Researcher: A binder for this site on bacterial ribosome-binding factor A has to satisfy the backbone hydrogen bonds of a strand edge while covering greasy helical surfaces set among charged side chains.

The target sequence is: MSRRVQRLNHLFREELADIIRTELSDPRIGEIMSITRVDVSADLENADAYVSVLGDAEEKASTVAALTHAAPFLRRHLLDRIRIRRVPHLHFHLDETIEEAARVLELMRQVSRETKDS

The starting minibinder, 91 residues long, is: SNHRNVLANYHTEAEKEKFRSDMISIGRDIDEILALPKSEQLAGFQRLRAKIERLKAQARGLQRLIFSVLLKQLAKVIKAVDEQEKRRAAQ

Computed backbone of the complex, before any changes:
């Protein structure tokens, strides 16, 4: 992987997270998320963005769907911020590296519910 | 607004493995606390809160944020357990 592409991966990851934080208000996007990796193709046609979401399967699916829907809007903001000749098409994927934390959170929620019911 | 937490983080493989191990350990702690007599469970969850606070202090980025979310939910657990004990004592 070229050093130029590695720099783009880093820049896209940071700028994309900032654009999502500051410019999107879609309620389908989970409250706790991270852009963990961006892989920009060498020809700059496509970029794969990986996201971690703290939530259940529905919250994760709704986040990926909302980001995918917003992809053209996100591409426009990336062009303005990075000032490159070509902005890749964005493809969003779920990164499940925090799945154990989601399990702990759900267990705590269940304990709270069951304790109140008894 | 600043209510949504969107991060651009990296974590080393060692940091990821430690986080996974910590989460598994917290899950086991909860199971062990629930196996205690009801009169001991509140103190158990309070000790778990202290443990998670220490883990949060050593964490950064998304992992630190996740520990904050867990501490918020654990506060709700502690409140519910405390109120349950007060209800039982009143009967």
């Amino acid at each position: 992987m070229s050093r130029r592409v590695q720099r783009l991966n880093h820049l896209f990851r940071e700028e994309l997270a900032d654009i999502i934080r500051t410019e999107l208000s879609d309620p389908r996007i989970g409250e706790i998320m991270s852009i963990t990796r961006v892989d920009v193709s060498a020809d700059l046609e496509n970029a794969d963005a990986y996201v971690s979401v703290l939530g259940d399967a529905e919250e994760k699916a709704s986040t990926v769907a909302a980001l995918t829907h917003a992809a053209p809007f996100l591409r426009r903001h990336l062009l303005d911020r990075i000032r490159i000749r070509r902005v890749p098409h964005l493809h969003f994927h779920l990164d499940e590296t925090i799945e154990e934390a989601a399990r702990v959170l759900e267990l705590m929620r269940q304990v709270s519910r069951e304790t109140k019911d008894s | 607004s600043n209510h949504r937490n969107v991060l651009a983080n990296y974590h080393t493989e060692a940091e990821k493995e430690k986080f996974r191990s910590d989460m598994i350990s917290i899950g086991r702690d909860i199971d062990e606390i629930l196996a205690l007599p009801k009169s001991e469970q509140l103190a158990g969850f309070q000790r778990l809160r202290a443990k998670i606070e220490r883990l949060k202090a050593q964490a950064r980025g998304l992992q630190r944020l996740i520990f904050s979310v867990l501490l918020k939910q654990l506060a709700k657990v502690i409140k519910a357990v405390d109120e349950q004990e007060k209800r039982r004592a009143a009967q």

Modeller: The structures, and every verdict on whether binding improves, weakens or holds, are computed rather than measured. Each mutant is built on the incumbent, the best binder so far, and compared with it.

Researcher: Binder Leu7 pairs its backbone with target Met33 and Ile35 and rests on Ser34, while binder Ala8 meets target Arg13 and Glu14. What comes of p.Leu7Lys with p.Ala8Met?

Modeller: The ranking hardly moves, so the start remains the incumbent. Lys7 only grazes target Ala17, Met8 has no stable partner, and part of the strand pairing disappears. The contacts don't explain why this costs so little.

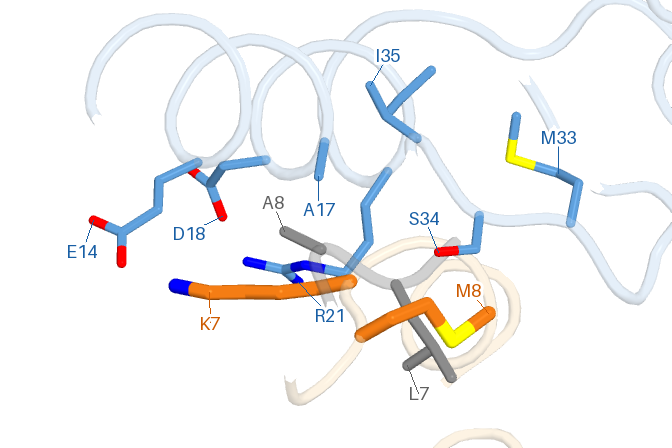
Edits p.Leu7Lys and p.Ala8Met near target Ala17, Met33, Ser34 and Ile35, with old side chains gray, new ones orange and target residues blue. These views use one predicted model apiece and draw its polar contacts as dashes; only those that persist from model to model count as bonds in the text.

Researcher: And p.Tyr10Leu with p.Ile52Ala? The loop tyrosine brushes target Arg13, and the isoleucine, in helix 2, brushes target Met108.

Modeller: This mutant ranks about level and is set aside. Leu10 settles against Arg13, while Ala52 loses touch with the target. Neither original side chain seems essential.

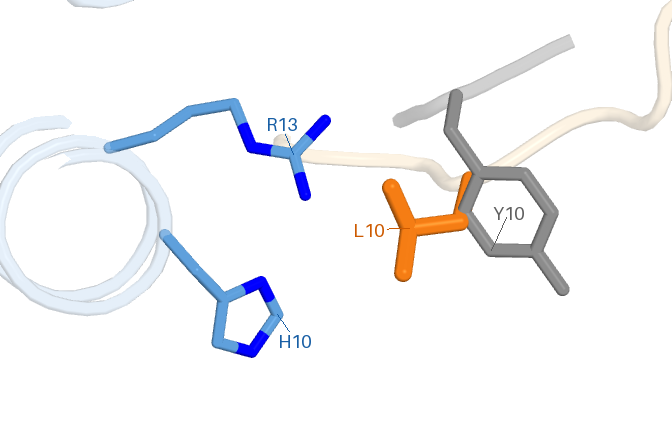
Edit p.Tyr10Leu beside target His10 and Arg13.

Researcher: What about p.Leu7Met, in the paired strand, with p.Gln73Glu, where helix 3 lies against target Leu105, Met108 and Arg109?

Modeller: It ranks much the same, and the incumbent stays. Met7 preserves the backbone pairing. Glu73 keeps its neighbours and adds a salt bridge to Arg109, which may only repay the cost of drawing the charges out of water.

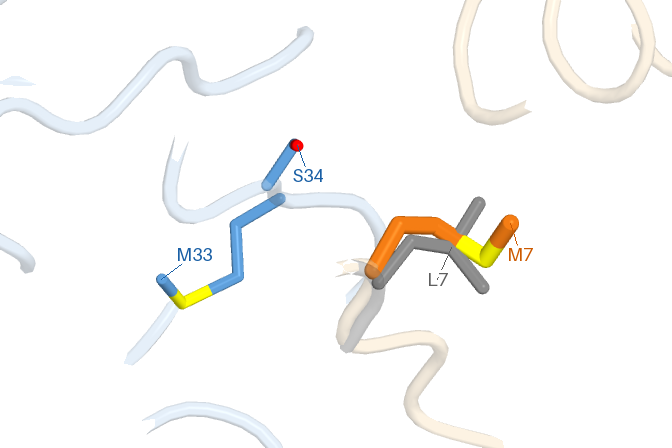
Edit p.Leu7Met beside target Met33 and Ser34.

Researcher: Consider p.Ala8Gln with p.Leu65Val. The alanine contacts target Arg13 and Glu14, and the leucine, in helix 3, contacts target Ile32.

Modeller: The result is roughly a tie, so neither is kept. Val65 still reaches Ile32, but Gln8 makes no lasting contact. Binder Arg4 loses hydrogen bonds, perhaps offset by a new salt bridge from binder Arg20 to target Glu100.

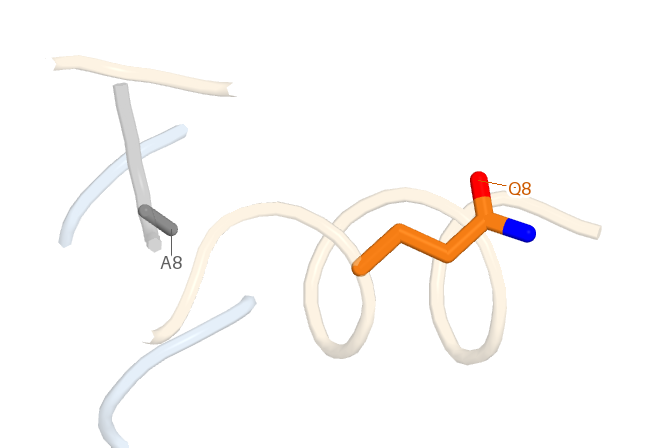
Edit p.Ala8Gln, with the old binder laid onto the new pose.

Researcher: In the binder's loop, Asn9 hydrogen-bonds to target Ser34 and Tyr10 skims target Arg13. How does p.Asn9Thr with p.Tyr10Glu fare?

Modeller: It ranks far better and becomes the incumbent. Thr9 makes a backbone hydrogen bond with Ser34, and Glu10 both lies against Arg13 and forms a salt bridge with it. Binder Arg20 also bridges to target Glu100. Leucine at position 10 touched Arg13 without evident benefit, so complementary charge is a plausible reason, though neither edit is tested alone.

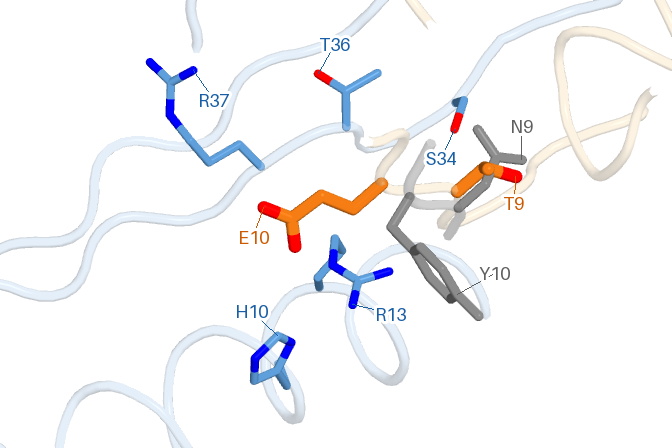
Edits p.Asn9Thr and p.Tyr10Glu near target Arg13, Ser34 and Thr36.

Researcher: Take p.Asn5His with p.Met23Ser. The asparagine pairs with the backbone of target Glu31 and Met33 and touches Ile32. The methionine, in helix 1, covers target Glu100, Ala101 and Val104.

Modeller: Both carry forward, because the mutant ranks better. His5 keeps the same contacts. Ser23 gives up Val104, which binder Ile26 now covers, and binder Arg4 regains a hydrogen bond to target Asp26. The smaller residue may let helix 1 sit more snugly, but the histidine could contribute too.

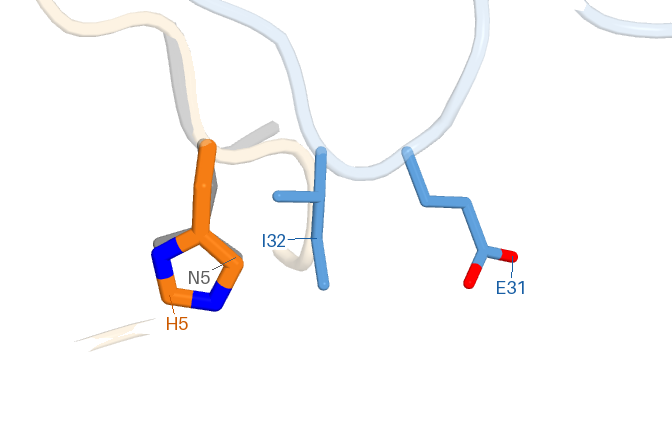
Edit p.Asn5His beside target Glu31 and Ile32.

Researcher: In the binder's strand, Val6 sits among target Ala17, Ile20, Arg21 and Met33, while Asp31 in its first helix just reaches target Leu107. What happens with p.Val6Phe and p.Asp31Phe?

Modeller: That pair ranks far worse and is dropped. Phe31 rests on Leu107, but Phe6 loses Ala17 and the backbone hydrogen bond with Arg21. The ring may be too bulky for the space valine fills.

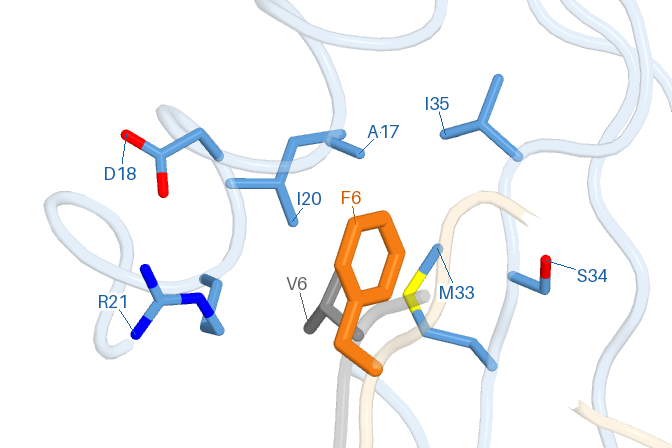
Edit p.Val6Phe among target Ala17, Ile20, Arg21 and Met33.

Researcher: And p.Ile30Arg with p.Leu62Phe? The isoleucine, in helix 1, contacts target Leu107 and Met108, and the leucine, in helix 3, contacts target Ser34.

Modeller: This mutant ranks better and takes over as incumbent. Phe62 spreads across target Ile32, Met33, Ser34, Ser52 and Ile98. Arg30 keeps both neighbours, adds target Val111 and hydrogen-bonds to the backbone of Leu107. The ring probably fills space that leucine left open, although the credit may be shared.

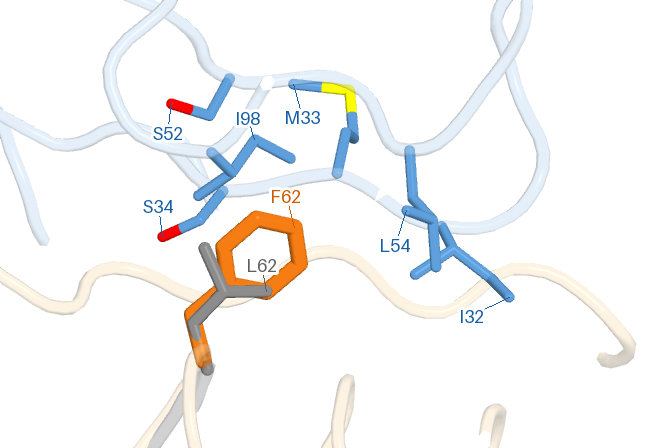
Edit p.Leu62Phe among target Ile32, Met33, Ser34, Ser52 and Ile98.

Researcher: In binder helix 2, Phe45 leans on target Val111 and Leu48 grazes target Met108. What of p.Phe45Lys with p.Leu48Lys?

Modeller: The incumbent holds, as this ranks far worse. Both lysines make only glancing contact, binder Leu34 loses Val111, and binder Arg30 loses its hydrogen bond. Two charges in place of greasy side chains likely disturb the packing that positions the helices.

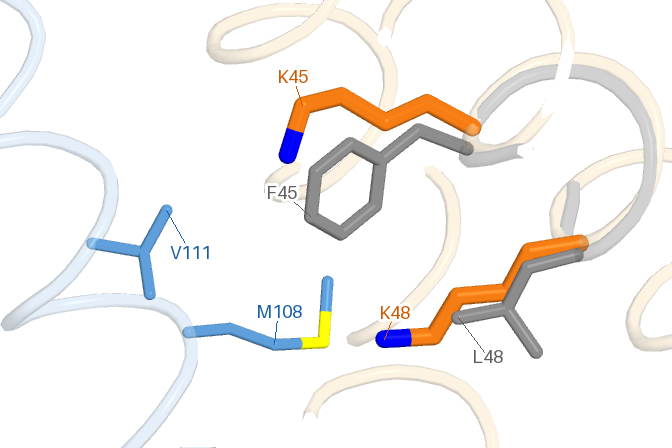
Edits p.Phe45Lys and p.Leu48Lys near target Met108 and Val111.

Researcher: How about p.Val6Met with p.Thr9Trp? The valine nestles by target Ala17 and Arg21, and the threonine has its backbone hydrogen bond with target Ser34.

Modeller: They rank far worse, and neither is retained. Like phenylalanine, Met6 loses Ala17 and the bond with Arg21. Trp9 loses its hydrogen bond and only skims target Ser34, Ile35 and Thr36. Excess bulk at either position could be responsible.

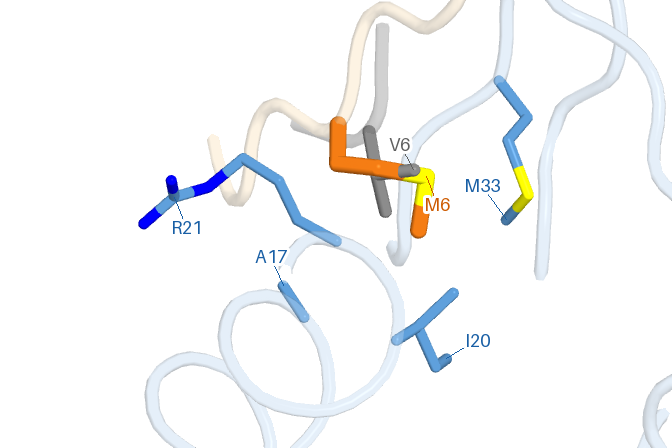
Edit p.Val6Met among target Ala17, Ile20, Arg21 and Met33.

Researcher: In binder helix 1, Gly27 lightly touches target Val104, and Arg30 engages target Leu107, Met108 and Val111. Where does p.Gly27Tyr with p.Arg30Ile land?

Modeller: About even with the incumbent, which stays. Tyr27 lies across target Arg103, Val104 and Leu107, while Ile30 lacks arginine's hydrogen bond and its reach to Val111. Either the tyrosine compensates, or arginine matters little and the earlier gain owes more to binder Phe62.

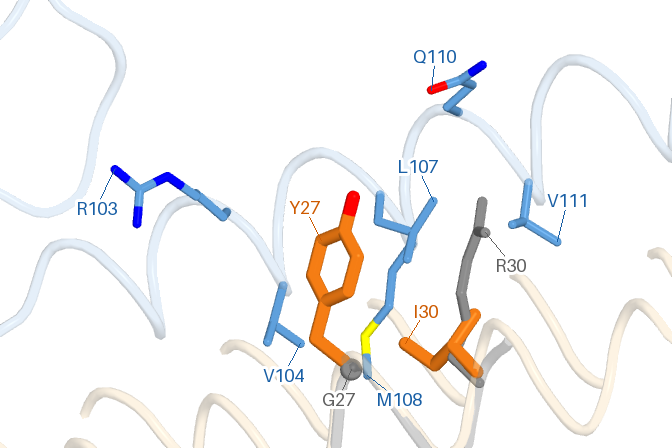
Edits p.Gly27Tyr and p.Arg30Ile near target Arg103, Val104, Leu107 and Met108.

Researcher: What follows from p.Leu7Asn with p.Phe19Leu? The leucine runs along target Met33 to Ile35, and the phenylalanine, in helix 1, covers target Ile98 and Ala101.

Modeller: A far worse ranking, so both are discarded. The new residues keep the old partners, which leaves the size of the drop poorly explained. Binder Thr9 does lose its hydrogen bond, and binder Glu10 and Phe62 lose some packing, suggesting a subtle shift in fit.

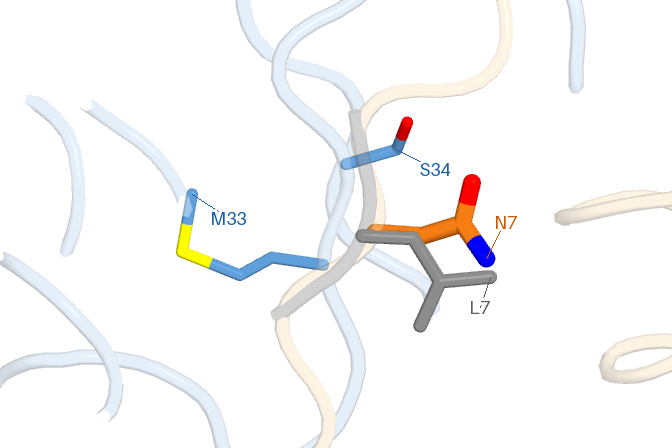
Edit p.Leu7Asn beside target Met33 and Ser34.

Researcher: Consider p.Val6Thr, in the niche by target Ala17 and Ile20, with p.Ile66Trp, where helix 3 meets target Leu54 and Ile98.

Modeller: It ranks far worse, leaving the incumbent in place. Thr6 keeps all of valine's contacts, while Trp66 trades Ile98 for target Ala101 and Val104. A hydroxyl in a largely nonpolar niche may be costly, or the tryptophan may crowd the interface.

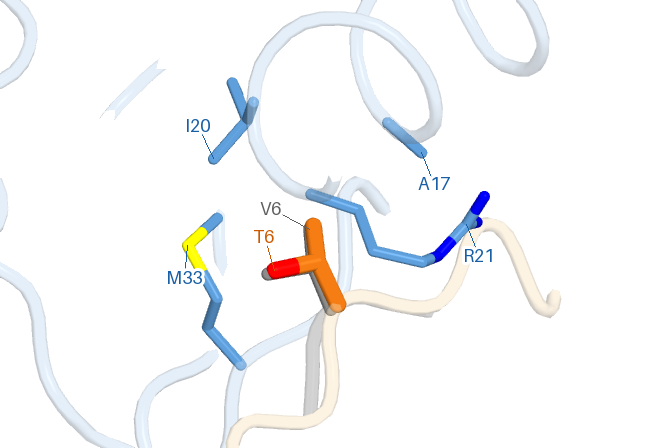
Edit p.Val6Thr among target Ala17, Ile20, Arg21 and Met33.

Researcher: Binder Leu65 touches target Ile32. Binder Gln73 lies against target Leu105, Met108 and Arg109, and now hydrogen-bonds to Ser112. What about p.Leu65Tyr with p.Gln73Ile?

Modeller: This mutant ranks far worse and isn't adopted. Its pose is too uncertain for contacts to be read. The larger tyrosine might fit poorly, or isoleucine might lack the reach and polar tip that glutamine and glutamate share.

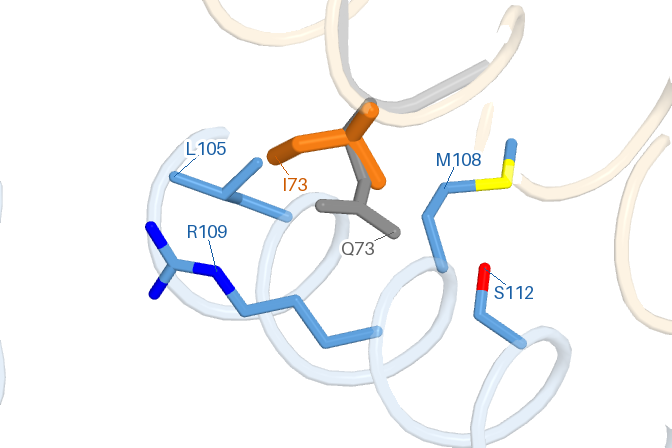
Edit p.Gln73Ile, laid onto the earlier design's pose, near target Leu105, Met108, Arg109 and Ser112.

Researcher: And p.Phe62Gln with p.Gln73Val? The ring spans the target's strand residues and Ile98, and the old glutamine has those same helical partners.

Modeller: The incumbent stands, with this pair ranking far worse. No reliable pose emerges, so any reason is tentative. Losing the broad aromatic surface could hurt, as could another short, branched side chain at position 73.

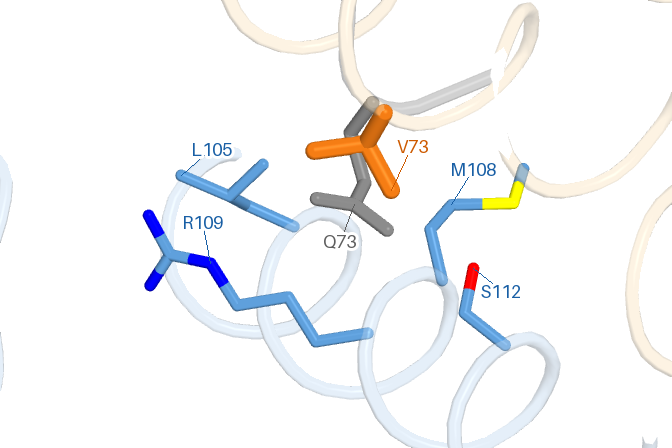
Edit p.Gln73Val, laid onto the earlier design's pose, near target Leu105, Met108, Arg109 and Ser112.

Researcher: Ser39 in binder helix 2 has no steady partner, while Gln84 in helix 3 touches target Thr115 and hydrogen-bonds to Ser118. How does p.Ser39Asp with p.Gln84Arg compare?

Modeller: The rank is essentially unchanged, and neither edit is kept. Asp39 stays clear of the target, and Arg84 retains Thr115 without the hydrogen bond. That bond, at the very end of the target chain, probably matters little.

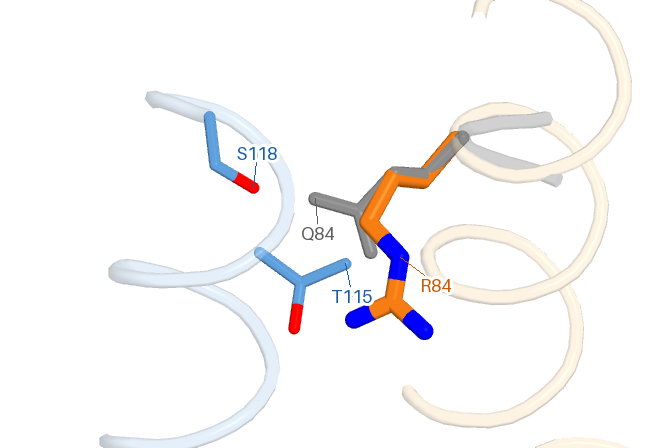
Edit p.Gln84Arg beside target Thr115 and Ser118.

Researcher: Which design ranks best overall?

Modeller: The one carrying p.Asn5His, p.Asn9Thr, p.Tyr10Glu, p.Met23Ser, p.Ile30Arg and p.Leu62Phe. It ranks far better than the start, and its interface is predicted with confidence.

Its sequence is: SNHRHVLATEHTEAEKEKFRSDSISIGRDRDEILALPKSEQLAGFQRLRAKIERLKAQARGFQRLIFSVLLKQLAKVIKAVDEQEKRRAAQ

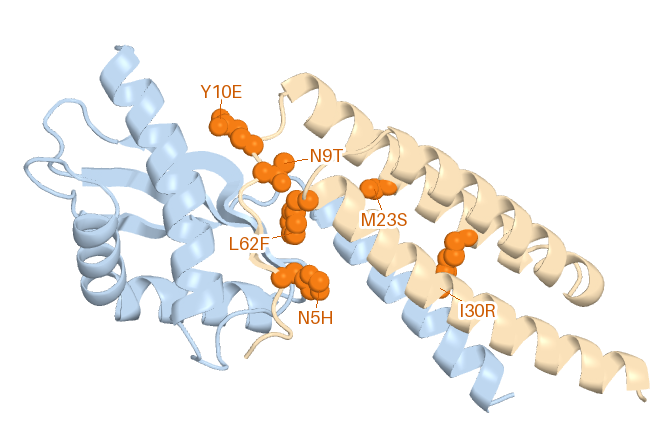
The whole final complex, with the target pale blue, the binder pale orange and side chains that differ from the start as orange spheres.

Researcher: So what does this target want from a binder?

Modeller: The edits come in pairs, so preferences at single positions are inferences. The predictions favor a strand at binder positions 5 to 7 paired with target Glu31 to Ile35, with a small, nonpolar valine at 6. In the adjoining loop, they favor threonine at 9 together with an acidic residue at 10, facing target Arg13.

On the binder's helices, they favor an aromatic ring at 62 over target Ser34 and Ile98, a small residue at 23, and a long, polar-tipped one at 73 near target Arg109. Nonpolar side chains at 19, 45, 65 and 66 cover the target's greasy patches, while positions 8, 30, 39 and 84 appear more forgiving.

The predictions argue against bulk or polarity at binder position 6, tryptophan at 9 or 66, lysines at 45 and 48, and valine or isoleucine at 73. Extra contacts alone are no assurance of better predicted binding.